# Reading a minibinder's interface with SphR

The starting design is a helical, 90-residue minibinder that sits against its target mainly through its first two helices. The target is the alkaline phosphatase synthesis transcriptional regulatory protein SphR from Eubacteriales, possibly just one domain of it.

Target sequence: MSRINALLRRSDNFNQADTELNSNGIKVKLLKGEVYKNEEQLDLTANEYKLLCLFMENPDIVLSSEQILSKLWDCDENYIDNNTLTVYIRRLRTKIEDNPSDPQKIVTVRRMGYKWNTVD

Starting binder sequence: SPLDELSPDERERFIKRLRNIPMWLSAGNRELAARIIMDMSGGDEEVAEAMAALVVERYRKNGASYFDHRDNLEELMSEIIAAIAALEAQ

This is the structural model for those sequences.
């Protein structure tokens, strides 16, 4: 049995993993790591891409700064602190929001953190 | 081999995709990680197995931070190319 089959965890029949995230006008093609806003490809840095995927994987869930930093940095080297996270949030909003000064996709929840807002 | 003749742009995209795999392994989404590796191998299962073995080994031994450094990713890519060449020499 190949190691790919072992890595795939055949027991779930499953390809349960979605290969596309699509929410609030943003589409991520996960196999190639491509990001689109309303069909126009965006150029994200590695950290912006990781941050976007983290949010879109947790739609409508408030993630605290501590939760975001913990998931983005699993090591002792090159870490993101609260100040750096704020910069990355701002840079990501500049690229994905219609109006970064009034964000509708990555919204701030005062005293709690940030949330990916799905459109109703 | 699909990796022997990569253009500079193709090499860069390959390295970016390698860098992103640990995020999915850490999240417990092993199936997505495997599908990314299969796509990077051009759908060649034997190449994908060789690539997956090296990626998983580095992740287990050195952790996700290994993949944050360009020099490490280039070393890993060279090892992948060598492993594929060894398969073809059989």
């Amino acid at each position: 049995m190949s190691r790919i089959n072992a890595l795939l965890r055949r027991s779930d029949n499953f390809n349960q993993a979605d290969t596309e995230l699509n929410s609030n006008g943003i589409k991520v093609k996960l196999l190639k790591g491509e990001v689109y806003k309303n069909e126009e490809q965006l150029d994200l840095t590695a950290n912006e891409y990781k941050l976007l995927c983290l949010f879109m994987e947790n739609p409508d869930i408030v993630l605290s700064s501590e939760q975001i930093l913990s998931k983005l940095w699993d090591c002792d080297e090159n870490y993101i602190d609260n100040n750096t996270l704020t910069v990355y949030i701002r840079r990501l909003r500049t690229k994905i929001e219609d109006n970064p000064s009034d964000p509708q996709k990555i919204v701030t929840v005062r005293r709690m953190g940030y949330k990916w807002n799905t459109v109703d | 081999s699909p990796l022997d003749e990569l253009s500079p742009d193709e090499r860069e995209r390959f390295i970016k995709r390698l860098r992103n795999i640990p995020m999915w392994l850490s999240a417990g989404n092993r199936e997505l990680a495997a599908r990314i590796i299969m796509d990077m191998s051009g759908g060649d299962e034997e190449v994908a197995e060789a690539m997956a073995a090296l990626v998983v080994e580095r992740y287990r031994k050195n952790g996700a931070s290994y993949f944050d450094h360009r020099d490490n990713l280039e070393e890993l890519m060279s090892e992948i190319i060598a492993a594929i060449a060894a398969l073809e020499a059989q």

All structures and binding outcomes here come from computation, not measurement.

Binder helix 1 lies across the target's Tyr49, Lys50, Cys53 and Glu57 and reaches a target loop carrying Leu30, Leu31 and Lys32. Helix 2 meets the same loop, along with target Leu7, Leu8 and Phe14. Helix 3 touches the target's N-terminus, and helix 4 lies near target Lys50 and Cys75. Each variant is made from, and compared with, the best design so far, called the baseline.

## Helices 1 and 2 and their flanks

R35A/A89S shortens binder Arg35, which grazes target Asn15, Thr19 and Leu31 from helix 2, and changes Ala89, which has no steady contact. Is the variant expected to bind more weakly than the starting design, or more strongly?

Prediction: More strongly, and it becomes the baseline. Ala35 rests against target Phe14, while binder Ala34 loses target Leu7. A small nonpolar group may suit the aromatic ring better than a long charged one, though neither edit is tested alone.

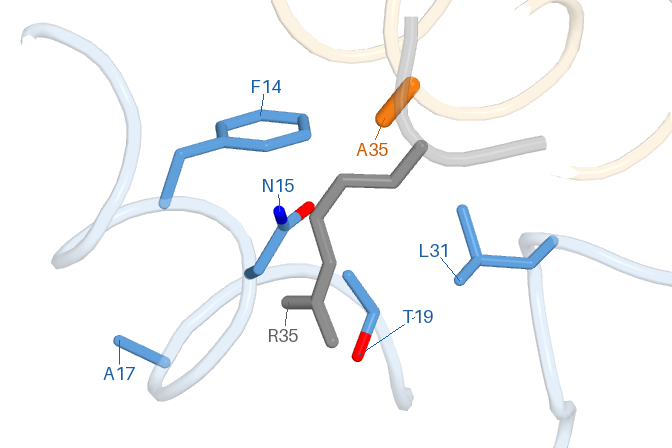
R35A, with the old side chain gray, the new one orange, and target residues including Phe14, Asn15 and Leu31 blue. Here and below, any dashes link polar atoms that lie close in one sampled model; the text counts only contacts that most of the models share.

R17K/M38N replaces binder Met38, which lies against target Leu8, and binder Arg17, which hydrogen-bonds to the target's Leu31 backbone and leans on its Lys32 despite their like charges. Which word fits the predicted binding: stronger or weaker?

Prediction: Weaker, by far, with no reliable placement on the target. Lysine may not reproduce arginine's hydrogen-bond geometry, and polar asparagine is a poor partner for leucine. Either could be responsible.

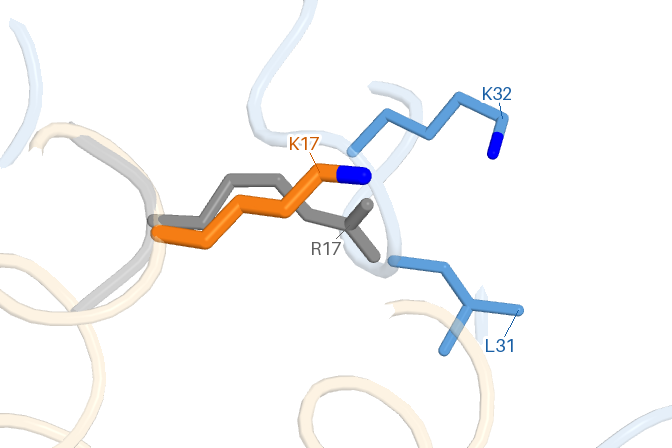
R17K laid onto the baseline pose, beside target Leu31 and Lys32.

E45K/S65A reverses the charge of binder Glu45 in helix 3, which has no steady contact in this baseline, and removes the hydroxyl of Ser65 in helix 4, which brushes target Glu77. Suppose both are introduced: what happens to binding?

Prediction: It probably weakens. Ala65 meets target Asp76 and binder Arg19 meets target Ala46, but binder His69 loses its hydrogen bond to target Glu77. That loss may contribute, though the contacts give no clear explanation.

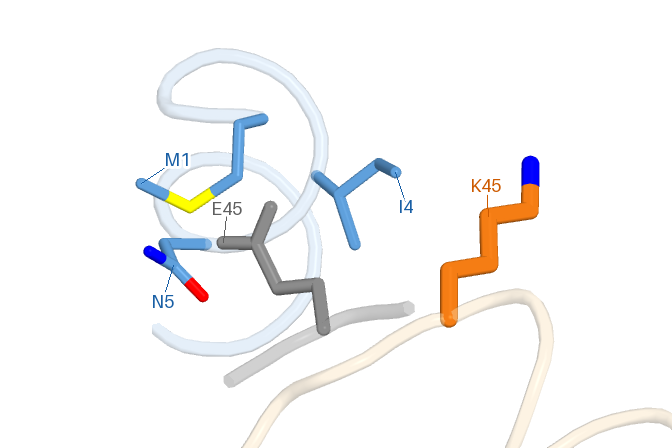
E45K with target Met1, Ile4 and Asn5.

W24F/E46A shrinks binder Trp24, which nestles against target Leu30, Cys53 and Glu57, and replaces binder Glu46, which has no regular partner. How does this variant fare against the baseline?

Prediction: It fares much worse, and no dependable bound arrangement emerges. The Trp24 edit is the likelier cause, since phenylalanine's smaller ring may not span the gap between the target's loop and helix.

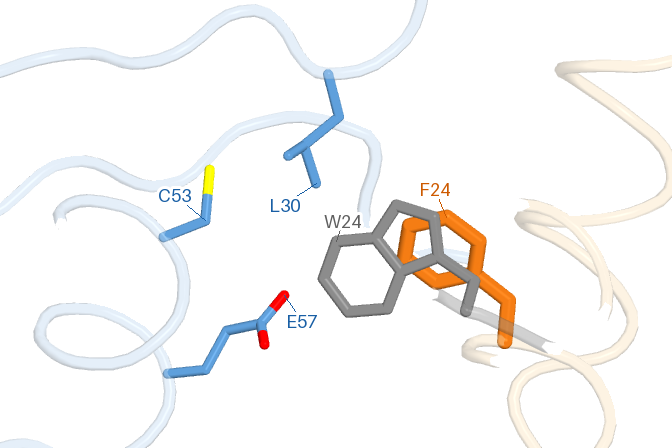
W24F with target Leu30, Cys53 and Glu57.

A27R/E45K/S65A/D68N combines the earlier E45K/S65A pair with two other edits. Binder Ala27 and Glu45 have no steady contacts, Ser65 brushes target Glu77, and Asp68 forms a salt bridge with target Lys50. Does predicted binding go down?

Prediction: No, it goes up, and all four edits enter the baseline. Arg27 lies against target Leu54 and forms a salt bridge with target Glu57. Asn68 only skims target Lys50, Asp74 and Cys75, binder Lys45 and Ala65 hold no contacts, and binder His69 again loses target Glu77. Because E45K/S65A alone does worse, the gain probably comes from A27R, D68N or both. Arginine plausibly suits its site by offering a hydrocarbon stem to leucine and a positive tip to glutamate.

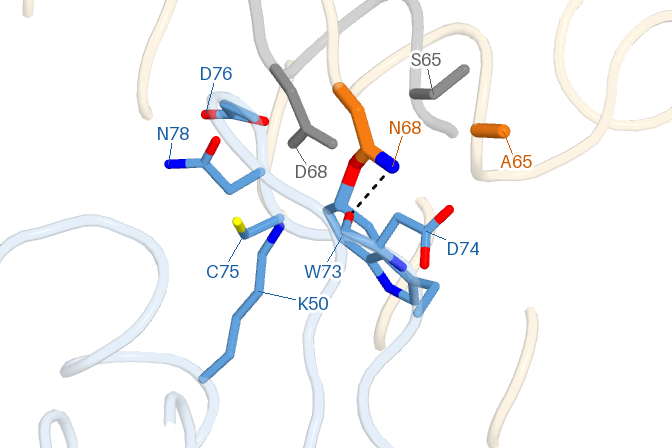
D68N and S65A with target residues including Lys50, Asp74, Cys75 and Asp76.

## The Leu30 patch and the periphery

L32K/R60K puts a charge at binder Leu32, which sits against target Leu30, and swaps binder Arg60, which has no steady contact, for another basic residue. Would the variant bind more weakly than the baseline, or more strongly?

Prediction: Much more weakly, most likely, with no trustworthy pose. The probable cost is placing a charged group where two leucines meet.

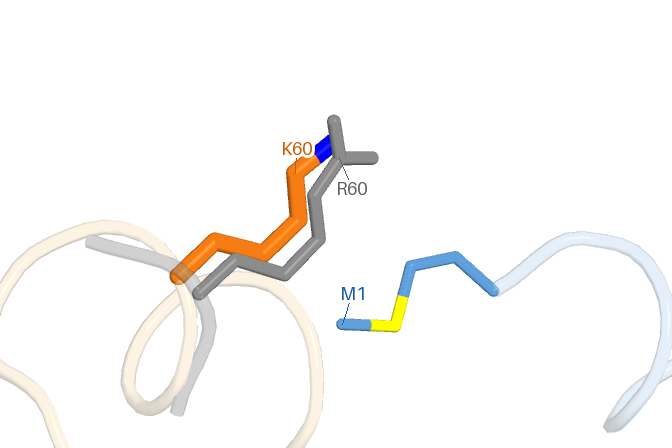
R60K laid onto the baseline pose, with target Met1.

R60E alone reverses the charge at that unengaged helix 3 position. Is stronger or weaker the word for its predicted binding?

Prediction: Neither; it is about equal, so the baseline stays. Glu60 finds no partner. Elsewhere, binder Asp39 touches target Leu31 and binder Asn68 hydrogen-bonds to target Asp76, without evident benefit. This tolerance points to L32K as the trouble in the previous variant.

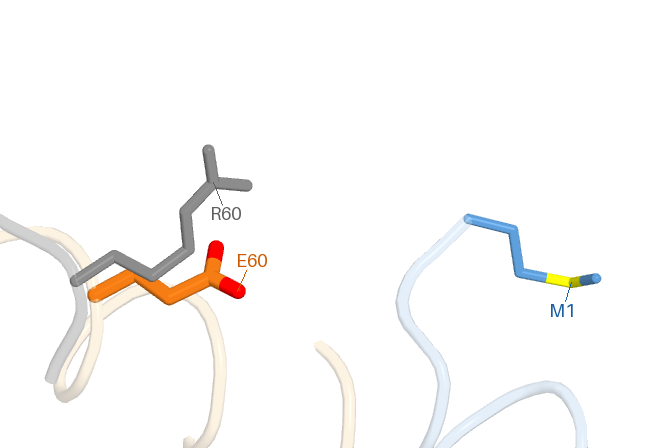
R60E with target Met1.

A64P replaces binder Ala64, a helix 4 residue with no lasting target contact. If proline goes in here, what happens to binding?

Prediction: Probably little change, and the edit is not kept. Pro64 rests on target Asp74, but this peripheral touch seems to add little.

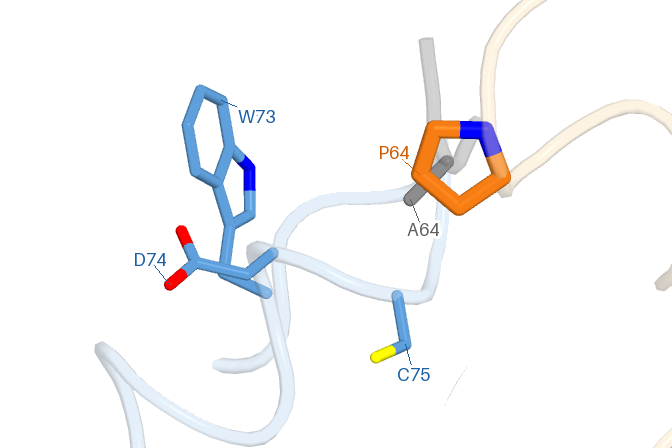
A64P with target Trp73, Asp74 and Cys75.

R19V/L32A shortens binder Arg19, which grazes target Ala46 and Lys50, and binder Leu32, the partner of target Leu30. How does it compare with the baseline?

Prediction: It fares much worse, and the binder adopts a different pose. Val19 lies against target Tyr49 and Lys50, while Ala32 only brushes target Thr19 and Leu31. Alanine may be too small to hold the Leu30 patch, though R19V could also drive the rearrangement.

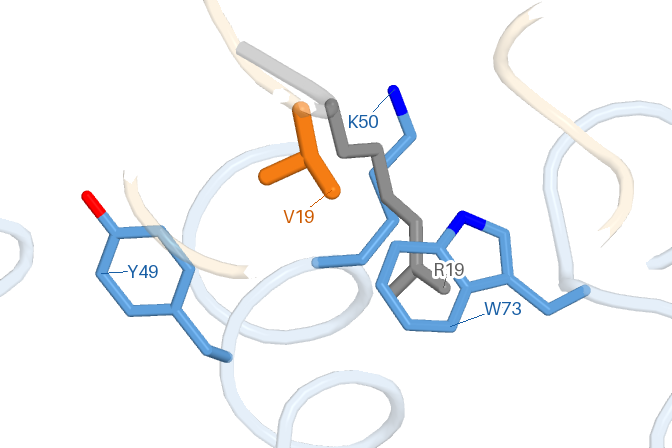
R19V with target Tyr49, Lys50 and Trp73, the old binder laid onto the new pose.

## Around the target's Leu31 and Lys50

R17I/M23D changes two helix 1 residues: Arg17, which bonds to the target's Leu31 backbone, and Met23, which lies across target Tyr49 and Lys50. Does predicted binding drop?

Prediction: Yes, steeply, and the binder cannot be placed with confidence. Isoleucine's side chain cannot donate a hydrogen bond. Aspartate, despite the nearby lysine, probably cannot replace methionine's nonpolar contact with the tyrosine ring. The two effects are not separated here.

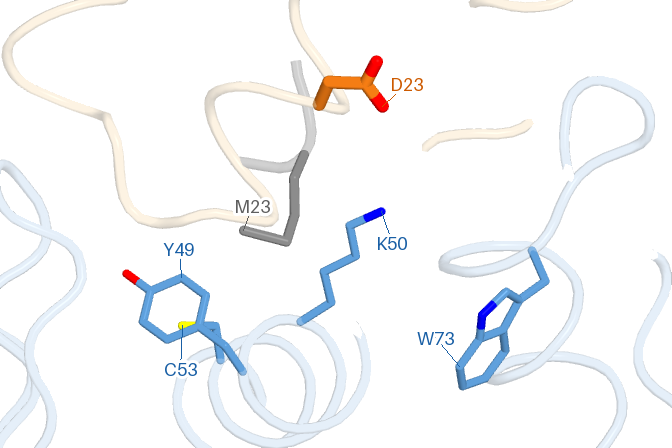
M23D with target Tyr49, Lys50, Cys53 and Trp73.

R17F changes only binder Arg17, putting an aromatic ring where arginine meets target Leu31 and Lys32. Should we expect weaker binding, or stronger?

Prediction: Far weaker, with no convincing pose. This single edit shows that position 17 matters in the model. Since the lysine and isoleucine variants also do badly, a reasonable inference is that the site favors arginine's particular reach and hydrogen bonding.

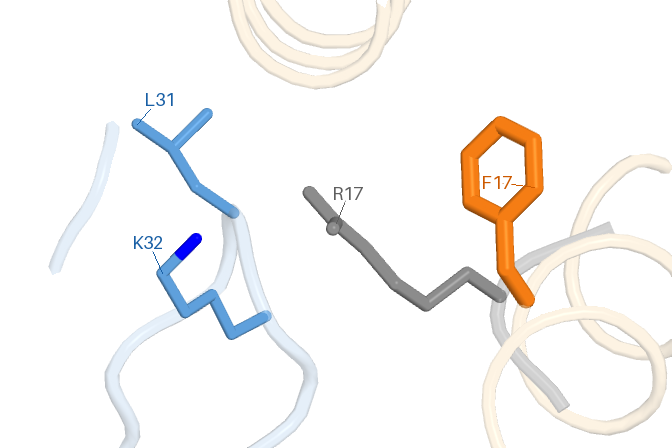
R17F laid onto the baseline pose, beside target Leu31 and Lys32.

A34S/N68D adds a hydroxyl to binder Ala34, which touches target Leu8, and restores aspartate at binder Asn68, which skims target Lys50, Asp74 and Cys75. Which describes the expected binding: stronger or weaker?

Prediction: Weaker. Asp68 regains the salt bridge with target Lys50, but Ser34 has no steady contact and the pose shifts. Binder Glu31 leaves target Phe14, the binder's own Phe14 meets target Leu7, and binder Asp44 and Glu46 form salt bridges with target Arg3. Serine may suit the leucine surface poorly, although N68D could share the blame. Extra salt bridges do not guarantee a better design.

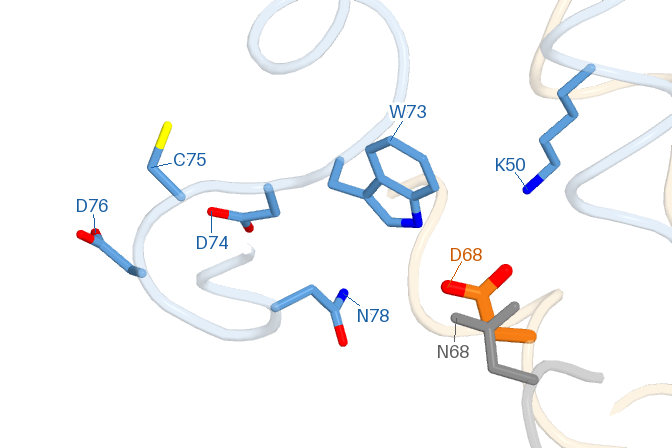
N68D with target residues including Lys50, Asp74 and Cys75.

L32R/D39Y alters two helix 2 residues: Leu32, which rests on target Leu30, and Asp39, which forms a salt bridge with target Lys32. Suppose both edits are made: how does binding respond?

Prediction: It probably weakens greatly, leaving no reliable pose. Arginine brings charge to a nonpolar contact and tyrosine removes the charge that pairs with lysine, so either could loosen the hold on this loop.

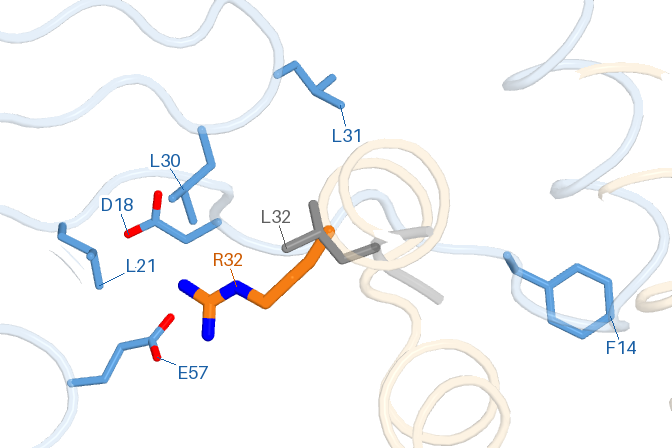
L32R with target residues including Phe14, Leu30 and Leu31.

I36K/V56A/R60H/A64Q replaces binder Ile36, which presses against target Leu31, along with binder Val56, Arg60 and Ala64, none of which steadily touches the target. How does this combination fare?

Prediction: It fares much worse, and its placement is uncertain. A lysine facing leucine is the leading suspect, though the other edits might disturb the binder's own fold.

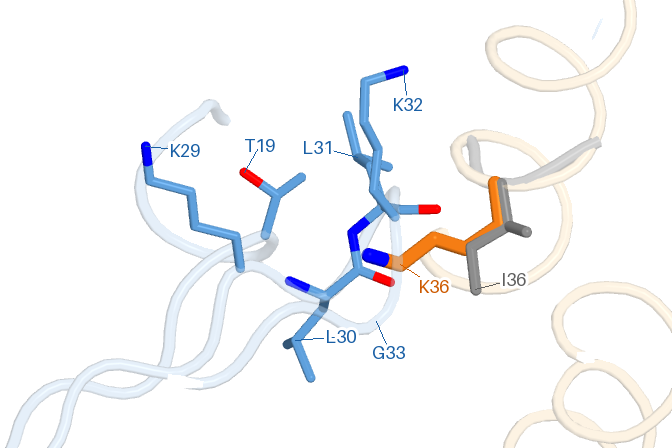
I36K laid onto the baseline pose, near target Leu30, Leu31 and Lys32.

R27G/E31G/L32K/A34Y changes binder Arg27, which engages target Leu54 and Glu57, and binder Glu31, Leu32 and Ala34, which touch target Phe14, Leu30 and Leu8 respectively. Does modelled binding decline?

Prediction: Yes, sharply, and no credible complex results. The glycines remove contacting side chains, tyrosine may crowd a small space, and L32K again brings charge to a leucine. No single edit can be blamed.

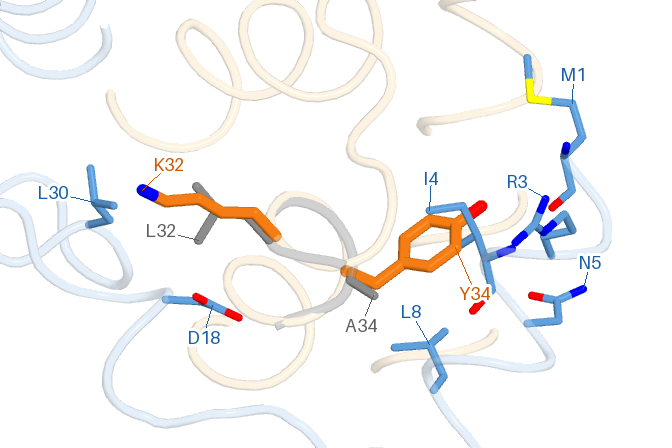
A34Y and L32K laid onto the baseline pose, with target residues including Ile4, Leu8 and Leu30.

## Along helices 1, 4 and 3

P22G exchanges rigid proline for flexible glycine in binder helix 1, where Pro22 has no steady target contact. Would binding be weaker than the baseline's, or stronger?

Prediction: Stronger, most likely, and this becomes the baseline. Gly22 makes no steady contact either, but binder Lys16 now touches target Gly33 and hydrogen-bonds to its backbone, and binder Asp39 settles against target Leu31. Removing proline's constraint may let helix 1 adjust toward the loop.

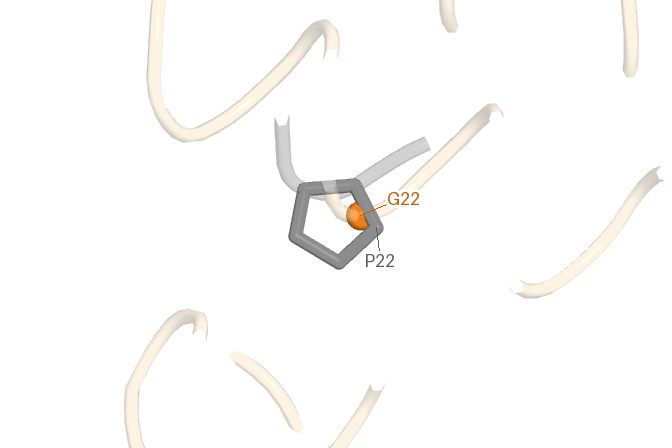
P22G, with no target residue close enough to be drawn.

N68L puts a nonpolar side chain of similar size at binder Asn68, which in this baseline hydrogen-bonds to target Lys50. Which word applies to its predicted binding: stronger or weaker?

Prediction: Weaker. Leu68 lies against target Asp76, the pose shifts, and binder Met23 loses contact with target Cys53. Leucine cannot keep the hydrogen bond and probably suits these charged surroundings poorly.

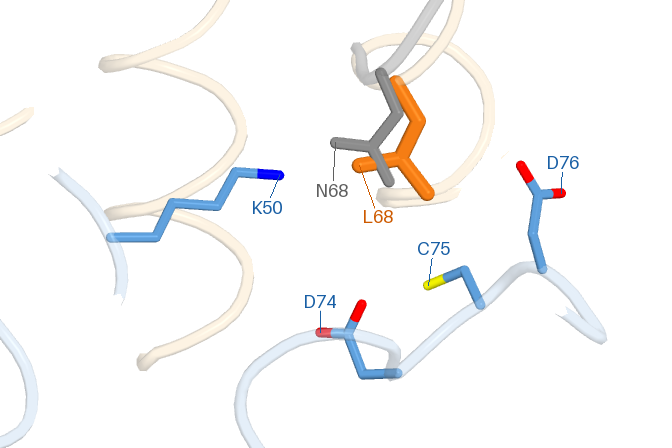
N68L with target Lys50, Asp74, Cys75 and Asp76.

R60F places an aromatic ring at binder Arg60, still without a steady target partner. If it is introduced, what becomes of binding?

Prediction: Probably little change, and the baseline stays. Like glutamate before it, Phe60 makes no lasting contact, which suggests that this position lies outside the working interface.

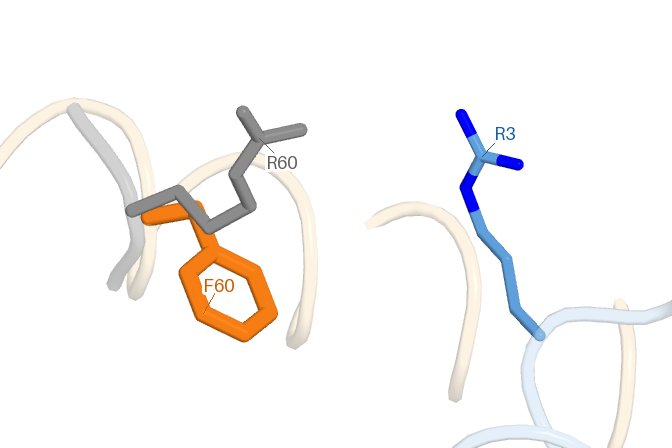
R60F with target Arg3.

## The interface as a whole

The best design carries P22G/A27R/R35A/E45K/S65A/D68N/A89S and is predicted to bind far better than the starting design, with a confidently modelled interface.

Final binder sequence: SPLDELSPDERERFIKRLRNIGMWLSRGNRELAAAIIMDMSGGDKEVAEAMAALVVERYRKNGAAYFNHRDNLEELMSEIIAAIAALESQ

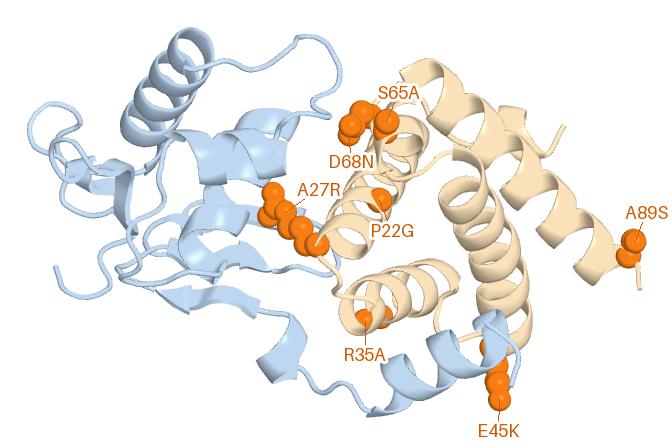
The final complex, with the target pale blue, the binder pale orange, and side chains that differ from the start as orange spheres.

The predictions favor a binder that holds the target loop from Leu30 to Gly33 with both nonpolar and polar groups. Binder Leu32 and Ile36 cover the loop's leucines, Arg17 and Lys16 bond to its backbone, and Asp39 pairs with its lysine. Of these, Arg17 has the most direct support, from a single edit. Every variant that changes Leu32 also does much worse, though always alongside other edits.

Against the target helix from Tyr49 to Glu57, the favored design offers flexible nonpolar Met23, large aromatic Trp24, long positive Arg27 and polar Asn68. Small Ala34 and Ala35, with Met38, cover target Leu7, Leu8 and Phe14. Glycine is favored over proline at binder position 22, while positions 60 and 64 tolerate the single edits tried.

The predictions argue against replacing the binder's Arg17 or putting leucine at position 68. More tentatively, they disfavor charge at binder positions 23, 32 and 36, smaller side chains at 24 and 32, polar ones at 34 and 38, and loss of the acid at 39.